User: The target is the plasmid maintenance system killer protein, from bacteria.
Target sequence: MIKNIVGKITKDIAGKGTSKKFPKKLNDRAIFILMALSDVNDFKDLKKICEPPSLKIHKLKGSMKDYWSITIQKPWCIIFKYHRGDFIDVEIGDYHD
Starting nanobody sequence: QVQLVESGGGLVQAGGSLRLSCAASGIIFSIYPMGWYRQAPGKERELVAGISSSGGARYYADSVKGRFTISRDNAKNTVYLQMNSLKPEDTAVYYCAALRLRRYLIDYWGQGTQVTVSS
Every structure and binding outcome we discuss is a model prediction rather than a measurement, so experiments could tell a different story. Numbering runs sequentially along each chain as shown, not by an antibody scheme. For the first step, what's the predicted binding outcome of Y104G + L105R?

Reply: A large reduction, by prediction, so the parent sequence stays as it is. Both positions are in CDR3, where the binder's Tyr104 and Leu105 only graze the target's Arg29. With Gly104 and Arg105 in place, the model finds no dependable placement for the nanobody. One likely factor is charge: Arg105 brings a positive side chain towards the target's Arg29, which is also positive. The two substitutions come together, so neither can be blamed alone.

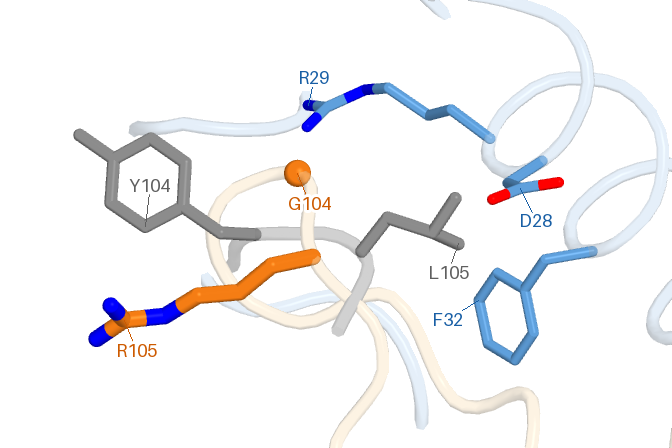
Close-up of Y104G + L105R, with the old side chains gray, the new ones orange and the target's Asp28, Arg29 and Phe32 blue. Only one of the repeated predictions is pictured each time, with dashes for its possible hydrogen bonds; the text counts only contacts that most of the models share.

User: Judge the G56R variant: does predicted binding to the target drop?

Reply: No, it is predicted to climb, and Arg56 is carried forward in the parent sequence. Position 56 is in CDR2, beside the target's Asp39. Gly56 has no side chain to offer and makes only slight contact there. Arg56 forms a salt bridge with Asp39, hydrogen-bonds to that residue's backbone, and reaches Asn41 as well. Opposite charges probably account for the gain, and since this is a single substitution, the credit is its own.

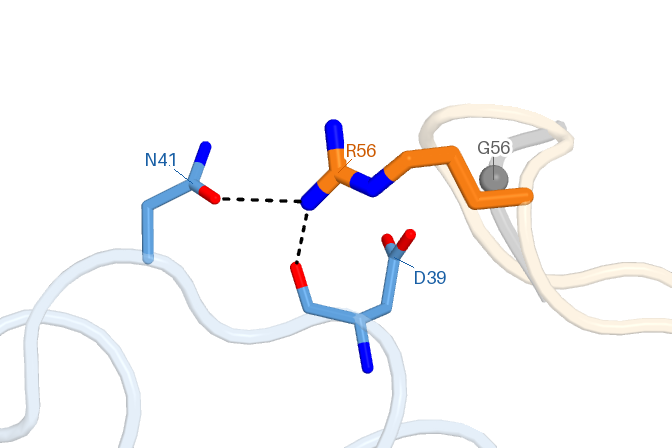
Close-up of G56R beside the target's Asp39 and Asn41.

User: What happens to predicted binding if we go with Y59K + L105Y?

Reply: It gets weaker in the model, and the parent sequence is kept. Tyr59, in CDR2, lies against the target's Gly17 and Ile31. Lys59 still touches Ile31 and gains a hydrogen bond to the backbone of Gly15, but it loses Gly17. In CDR3, Tyr105 grazes Arg29 much as Leu105 does. A plausible reason is that lysine lacks the broad aromatic face tyrosine lays on this surface, though the pairing leaves some doubt.

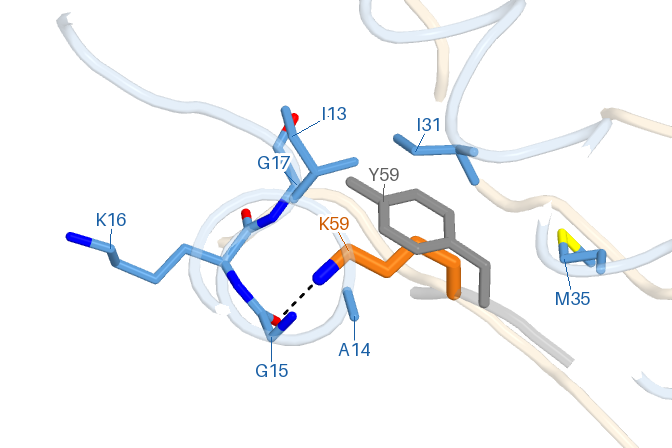
Close-up of Y59K near the target's Gly15, Gly17, Ile31 and Met35.

User: I'm tempted to drop S54R + A57F + R102Y + R103Y from the panel. Would that mean missing a better predicted binder?

Reply: No, drop it; predicted binding declines and the parent sequence stands. In CDR2, Arg54 keeps a backbone hydrogen bond to the target's Asp39 and adds a salt bridge with Asp45, while Phe57 rests on Met35 and Ser38. In CDR3, Tyr102 and Tyr103 settle on Pro52 and Pro53, but the backbone hydrogen bonds that Arg102 and Arg103 make to Ser54 and Arg29 disappear. Pro33 also loses the target's Phe32, and Arg56 loses its bond to the backbone of Asp39. Perhaps a second arginine crowds Arg56 at the same acidic spot, but four substitutions at once can't be untangled.

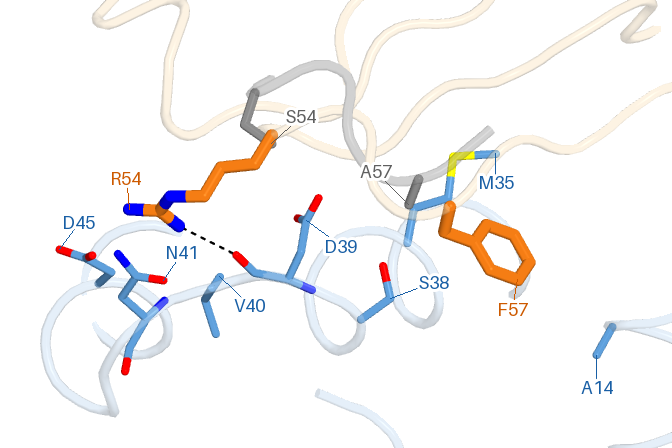
Close-up of S54R + A57F near the target's Met35, Ser38, Asp39 and Asp45.

User: What's the predicted outcome of S52Y + Y59I?

Reply: A large reduction in predicted binding, so neither substitution is kept. Both are in CDR2. Ser52 hydrogen-bonds to the target's Asp39, and Tyr59 covers Gly17 and Ile31. With Tyr52 and Ile59, the model can't settle on a reliable complex. Isoleucine, like lysine before it, has no aromatic ring to offer at position 59, which may contribute, but the step doesn't separate that from the change at 52.

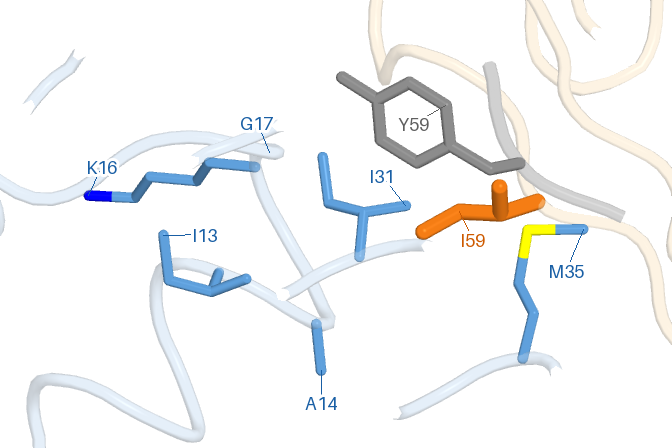
Close-up of Y59I near the target's Gly17, Ile31 and Met35.

User: Judge the M34K + S53R variant: does predicted binding drop?

Reply: Yes, it drops in the model, and the parent sequence is unchanged. Position 34 is in CDR1, where both Met34 and Lys34 make only light contact with the target's Phe32. Position 53 is in CDR2, where Ser53's side-chain hydrogen bond to Asp39 gives way to one from the backbone of Arg53. The contacts change little and don't fully explain the result. A charged lysine next to the greasy Phe32 is one possible cost.

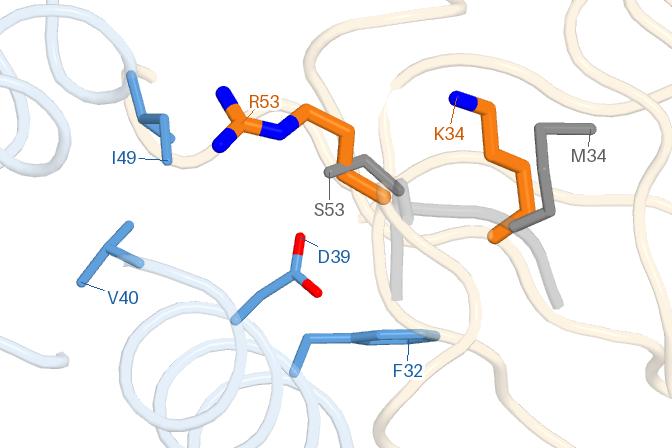
Close-up of M34K + S53R near the target's Phe32, Asp39 and Ile49.

User: What happens to predicted binding if we go with Y59W + R102G?

Reply: It improves by prediction, and both substitutions join the parent sequence. Trp59 keeps Tyr59's contacts with the target's Gly17 and Ile31 and extends to Met35. In CDR3, Gly102 hydrogen-bonds through its backbone to Arg29 as well as Ser54, where Arg102 reaches only Ser54. Nearby, Leu105 now rests on Asp28 and Arg29. Tryptophan's larger aromatic surface probably suits this nonpolar patch, but the step doesn't divide the credit between 59 and 102.

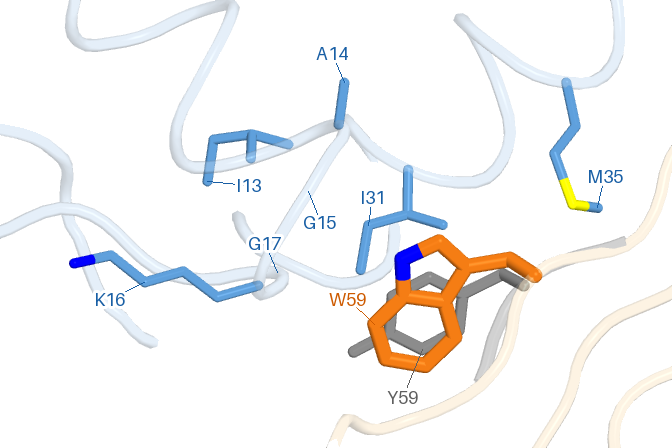
Close-up of Y59W against the target's Gly17, Ile31 and Met35.

User: I'm tempted to drop L101F + G102L from the panel. Would that mean missing a better predicted binder?

Reply: No, drop it; the model has it binding less well than the parent sequence, which stays. Leu101, in CDR3, sits among the target's Phe32, Ile33 and Leu55. Phe101 ends up on Ile49 instead, and Leu102 loses the backbone hydrogen bonds that Gly102 makes to Arg29 and Ser54. Leu105 also leaves Asp28 and Arg29. The bulk of a leucine at 102 may be what disturbs the loop, though the two changes aren't separated.

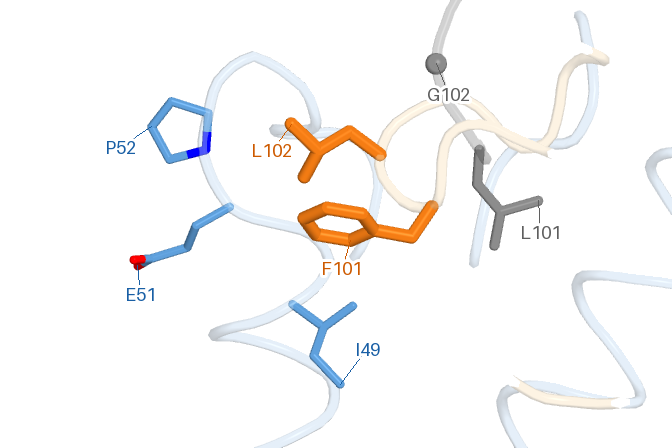
Close-up of L101F + G102L, with the old binder laid onto the new pose, near the target's Ile49, Glu51 and Pro52.

User: What's the predicted binding outcome of S52L + R56Y + G102R + L105G?

Reply: A large reduction, as modelled, and none of the four is kept. In the parent sequence, Ser52 and Arg56 both engage the target's Asp39, Gly102 bonds through its backbone to Arg29 and Ser54, and Leu105 covers Asp28 and Arg29. The variant gives no trustworthy placement, so there are no new contacts to compare. Losing Arg56's positive charge opposite Asp39 is a likely contributor, but not a proven one.

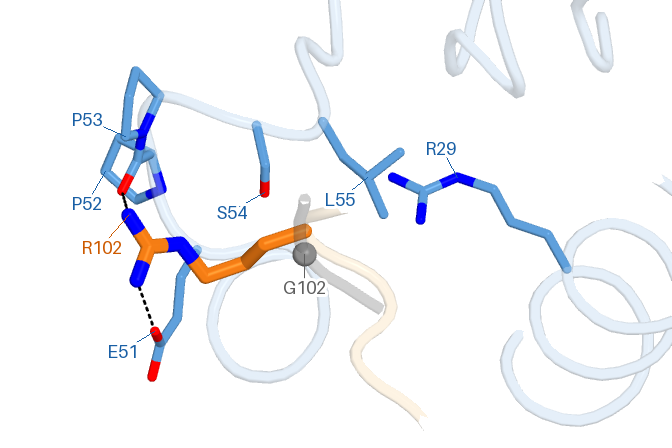
Close-up of G102R near the target's Arg29, Glu51, Ser54 and Leu55.

User: Judge G50K + L101F + Y104M + L105S: does predicted binding drop?

Reply: Yes, and the predicted drop is large, so the parent sequence remains. Gly50, in CDR2, sits close to the target's Phe32 and Met35. In CDR3, Leu101 fills the space by Phe32, Ile33 and Leu55, Tyr104 skims Arg29, and Leu105 covers Asp28 and Arg29. Again the model loses any convincing placement. Lys50 would bring both bulk and charge to a tight, nonpolar spot, which may matter, but the four changes are inseparable.

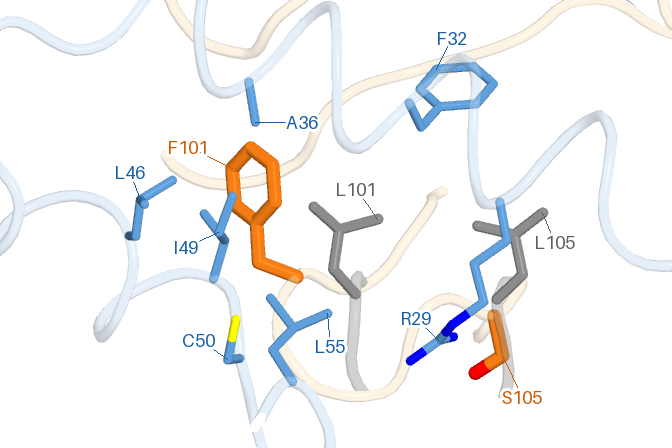
Close-up of L101F + L105S, laid onto the parent's pose, near the target's Arg29, Phe32, Ile49 and Leu55.

User: What happens to predicted binding if we go with A57G?

Reply: Nothing really; it is predicted to be roughly unchanged, and the parent sequence keeps Ala57. Ala57, in CDR2, rests on the target's Met35, and Gly57 touches it more lightly. Around it, Ser52 moves onto Met35 and Ser53 gains a backbone hydrogen bond to Asp39, while Arg56 gives up its salt bridge with Asp39. These gains and losses may roughly cancel. Alanine's small side chain seems to matter little here.

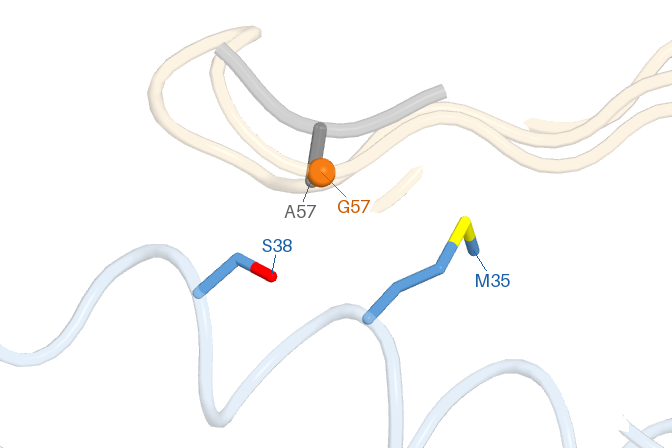
Close-up of A57G near the target's Met35 and Ser38.

User: I'm tempted to drop S53K + S54N + A57G + L101F from the panel. Would that mean missing a better predicted binder?

Reply: Yes, keep it; it is predicted to bind better, and all four substitutions enter the parent sequence. In CDR2, Lys53 rests on the target's Ile49 and hydrogen-bonds through its backbone to Asp39. Asn54 keeps the backbone bond to Asp39 and lies against it, though Ser54's side-chain bond is gone. In CDR3, Phe101 holds Leu101's place by Phe32, Ile33 and Leu55 and adds a backbone bond to Arg29. An aromatic ring plausibly suits that greasy pocket when Gly102 is kept; beside Leu102, the same phenylalanine sat elsewhere. A57G alone made no real difference in the previous parent, but the gain can't be divided among the others.

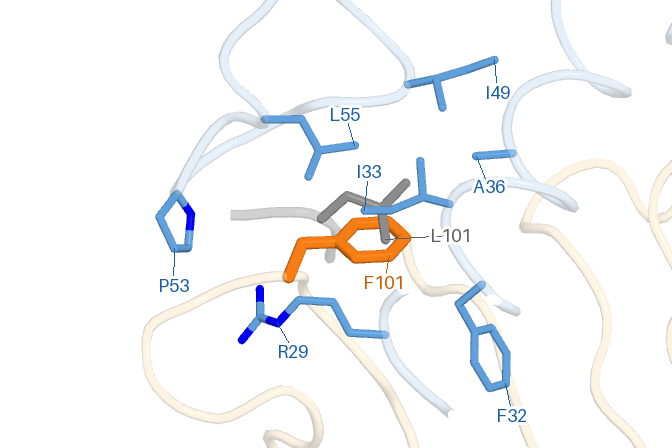
Close-up of L101F among the target's Arg29, Phe32, Ile33 and Leu55.

User: What's the predicted binding outcome of N54D + G57L + F101Y + L105G?

Reply: A large predicted reduction, and the parent sequence is untouched. It gives up Asn54 against the target's Asp39, Phe101 among Phe32, Ile33 and Leu55, and Leu105 over Asp28 and Arg29. The model offers no credible complex in return. Asp54 would place a negative charge opposite the negative Asp39, a probable source of trouble, though the other three changes may share the blame.

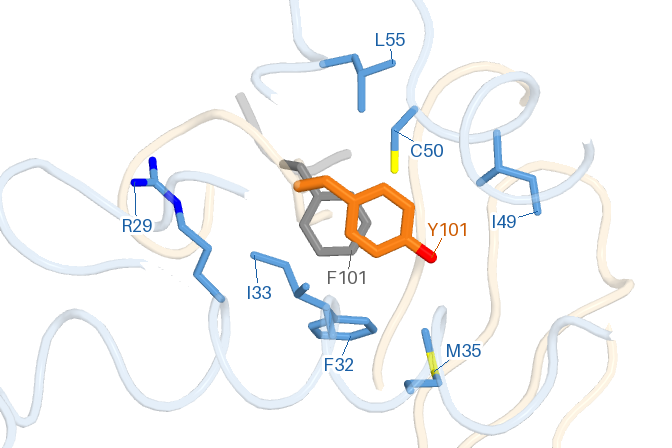
Close-up of F101Y near the target's Phe32, Ile33, Ile49 and Leu55.

User: Judge S52N + L99I + Y104W + L105R: does predicted binding to the target drop?

Reply: Yes, by a large margin in the model, so the parent sequence stays. That is striking, because Trp104 goes from skimming the target's Arg29 to covering Phe32, Ile33, Ala36, Ile49 and Leu55. Asn52 still bonds to Asp39, and Ile99 still rests on Phe32 as Leu99 does. Against that, Lys53 and Asn54 lose their backbone bonds to Asp39, and Arg105 sits near Arg29. That meeting of like charges is a reasonable suspect. New contacts don't guarantee a better prediction.

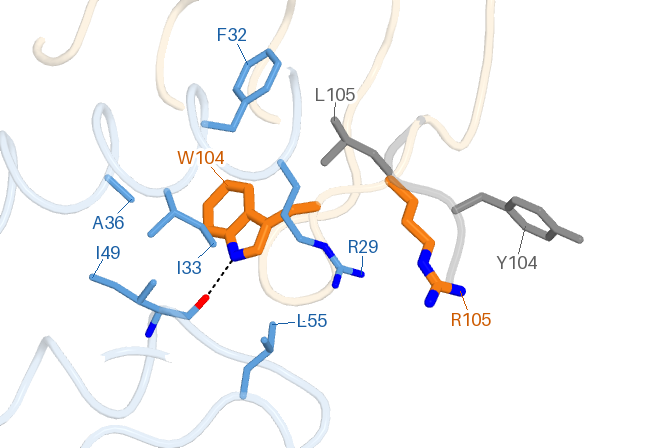
Close-up of Y104W + L105R, with the old binder laid onto the new pose, near the target's Arg29, Phe32, Ile49 and Leu55.

User: What happens to predicted binding if we go with I31K + S52N + N54E + G55L?

Reply: It gets much weaker by prediction, and nothing is carried forward. Position 31, in CDR1, has no lasting contact with the target before or after. In CDR2, Asn52 keeps the hydrogen bond to Asp39, but Glu54 and Leu55 find no stable partner, and Asn54's contacts with Asp39 vanish. Lys53 loses its backbone bond to Asp39 too. Glu54 is negative, like Asp39, so repulsion is a sensible inference, without clearing the other changes.

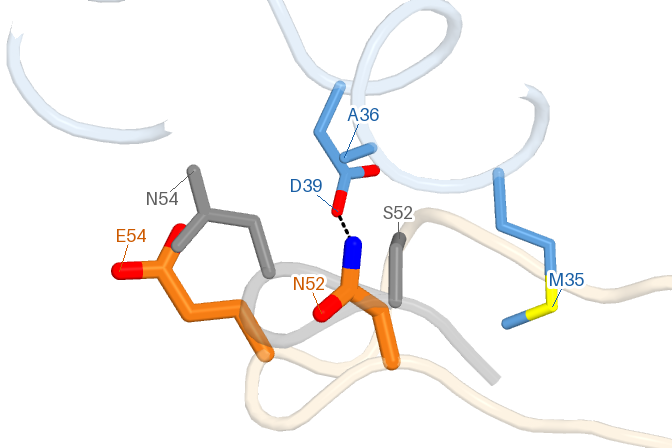
Close-up of S52N + N54E near the target's Met35, Ala36 and Asp39.

User: I'm tempted to drop I31L + S52F + R56K + L105I from the panel. Would that mean missing a better predicted binder?

Reply: No, drop it; predicted binding declines, and the parent sequence stands. Phe52 spreads over the target's Phe32, Met35, Ala36 and Ile49 but loses Ser52's hydrogen bond to Asp39. Lys56 keeps Arg56's bonds to Asp39 and Asn41, yet Ile105 no longer holds Asp28 or Arg29, and Leu31 touches nothing steadily. Trading a small polar side chain for a greasy one beside Asp39 may be part of the cost, but the step doesn't isolate it.

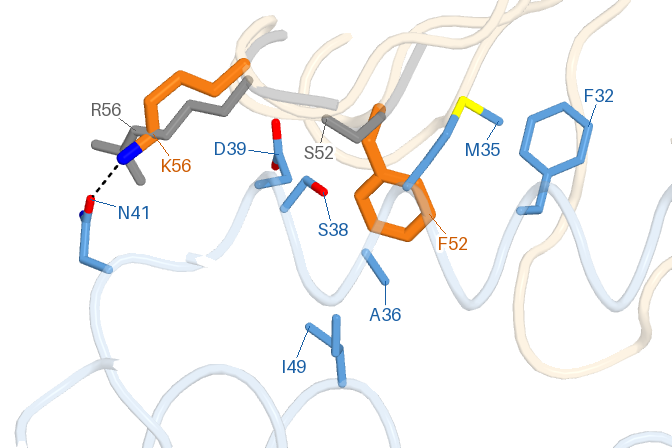
Close-up of S52F + R56K near the target's Phe32, Met35, Asp39 and Asn41.

User: What's the predicted binding outcome of I31T + Y104N?

Reply: No meaningful shift in the prediction, so the parent sequence is kept. Thr31 in CDR1 makes no steady contact, just like Ile31. In CDR3, Asn104 lets go of the target's Arg29, which Tyr104 only brushes. Arg56 loses its backbone bond to Asp39 as well. Neither side chain seems to carry much of the interface, which fits the flat result.

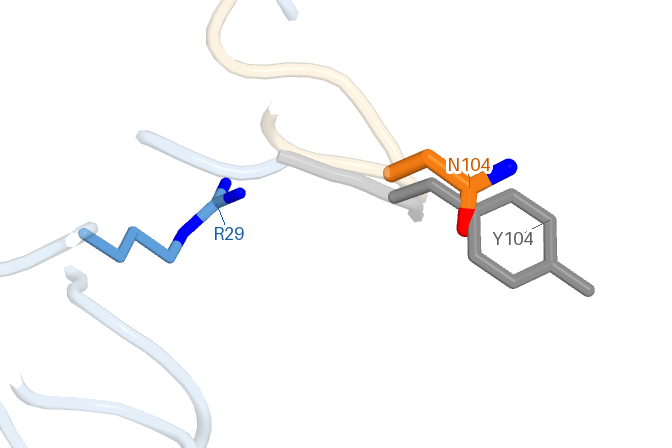
Close-up of Y104N near the target's Arg29.

User: Judge the P33D variant: does predicted binding drop?

Reply: Yes, the predicted drop is large, and the parent sequence keeps Pro33. Pro33, in CDR1, rests on the target's Phe32. Asp33 leaves it for a faint touch on Ser38, and the whole placement shifts: Trp59 loses Met35, Phe101 loses Phe32 and Leu105 loses Asp28. A charged side chain is probably a poor match for a greasy phenylalanine. This substitution stands alone, so the loss is its own.

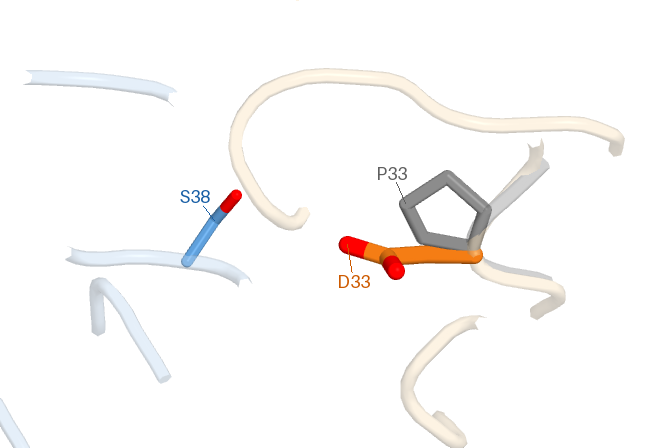
Close-up of P33D, with the old binder laid onto the new pose, near the target's Ser38.

User: Which sequence ends up best, and what does this target want from a binder?

Reply: The best is the parent sequence carrying G56R, Y59W, R102G, S53K, S54N, A57G and L101F, predicted to bind far better than the starting nanobody.
Final sequence: QVQLVESGGGLVQAGGSLRLSCAASGIIFSIYPMGWYRQAPGKERELVAGISKNGRGRWYADSVKGRFTISRDNAKNTVYLQMNSLKPEDTAVYYCAALRFGRYLIDYWGQGTQVTVSS

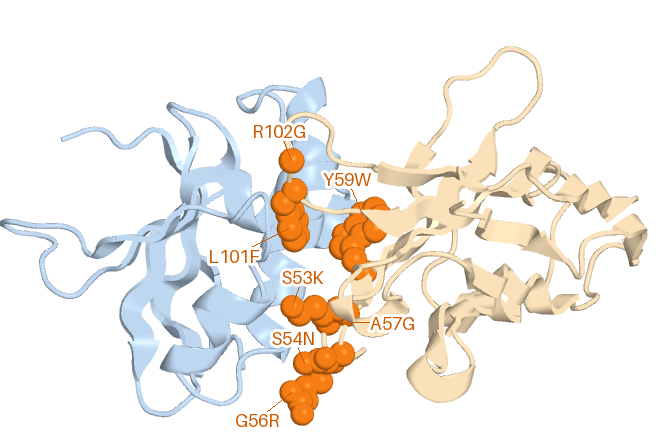
The whole final complex, with the target pale blue, the binder pale orange, and the side chains that differ from the start shown as orange spheres.

The predictions favor a binder that pairs a greasy centre with a polar, positively charged edge. At the centre is the target's Phe32, with Ile31, Ile33, Met35 and Leu55 around it. Pro33 and Leu99 rest on Phe32, and Pro33 should not become acidic. Position 59 favors a large aromatic, with tryptophan in the best design and lysine and isoleucine in losing ones. Position 101 suits leucine or phenylalanine, the latter only with glycine kept at 102, where bulkier replacements for that glycine sit in losing combinations.

At the edge, Asp39 rewards arginine at 56, the clearest single gain. Ser52 is best left small and polar, since every replacement loses, though always in company. Position 54 favors asparagine and should avoid acids, which would face Asp39. Lysine at 53 belongs to a winning combination, while arginine there appears in a losing one, so that preference is tentative.

Leu105 is worth keeping over Asp28 and Arg29: all its replacements lose, again never alone, and arginine there risks repelling Arg29. Positions 31 and 104 tolerate change when it is modest, and 57 accepts glycine as readily as alanine. Above all, the predictions favor keeping the contacts that already work over adding bulk for new ones.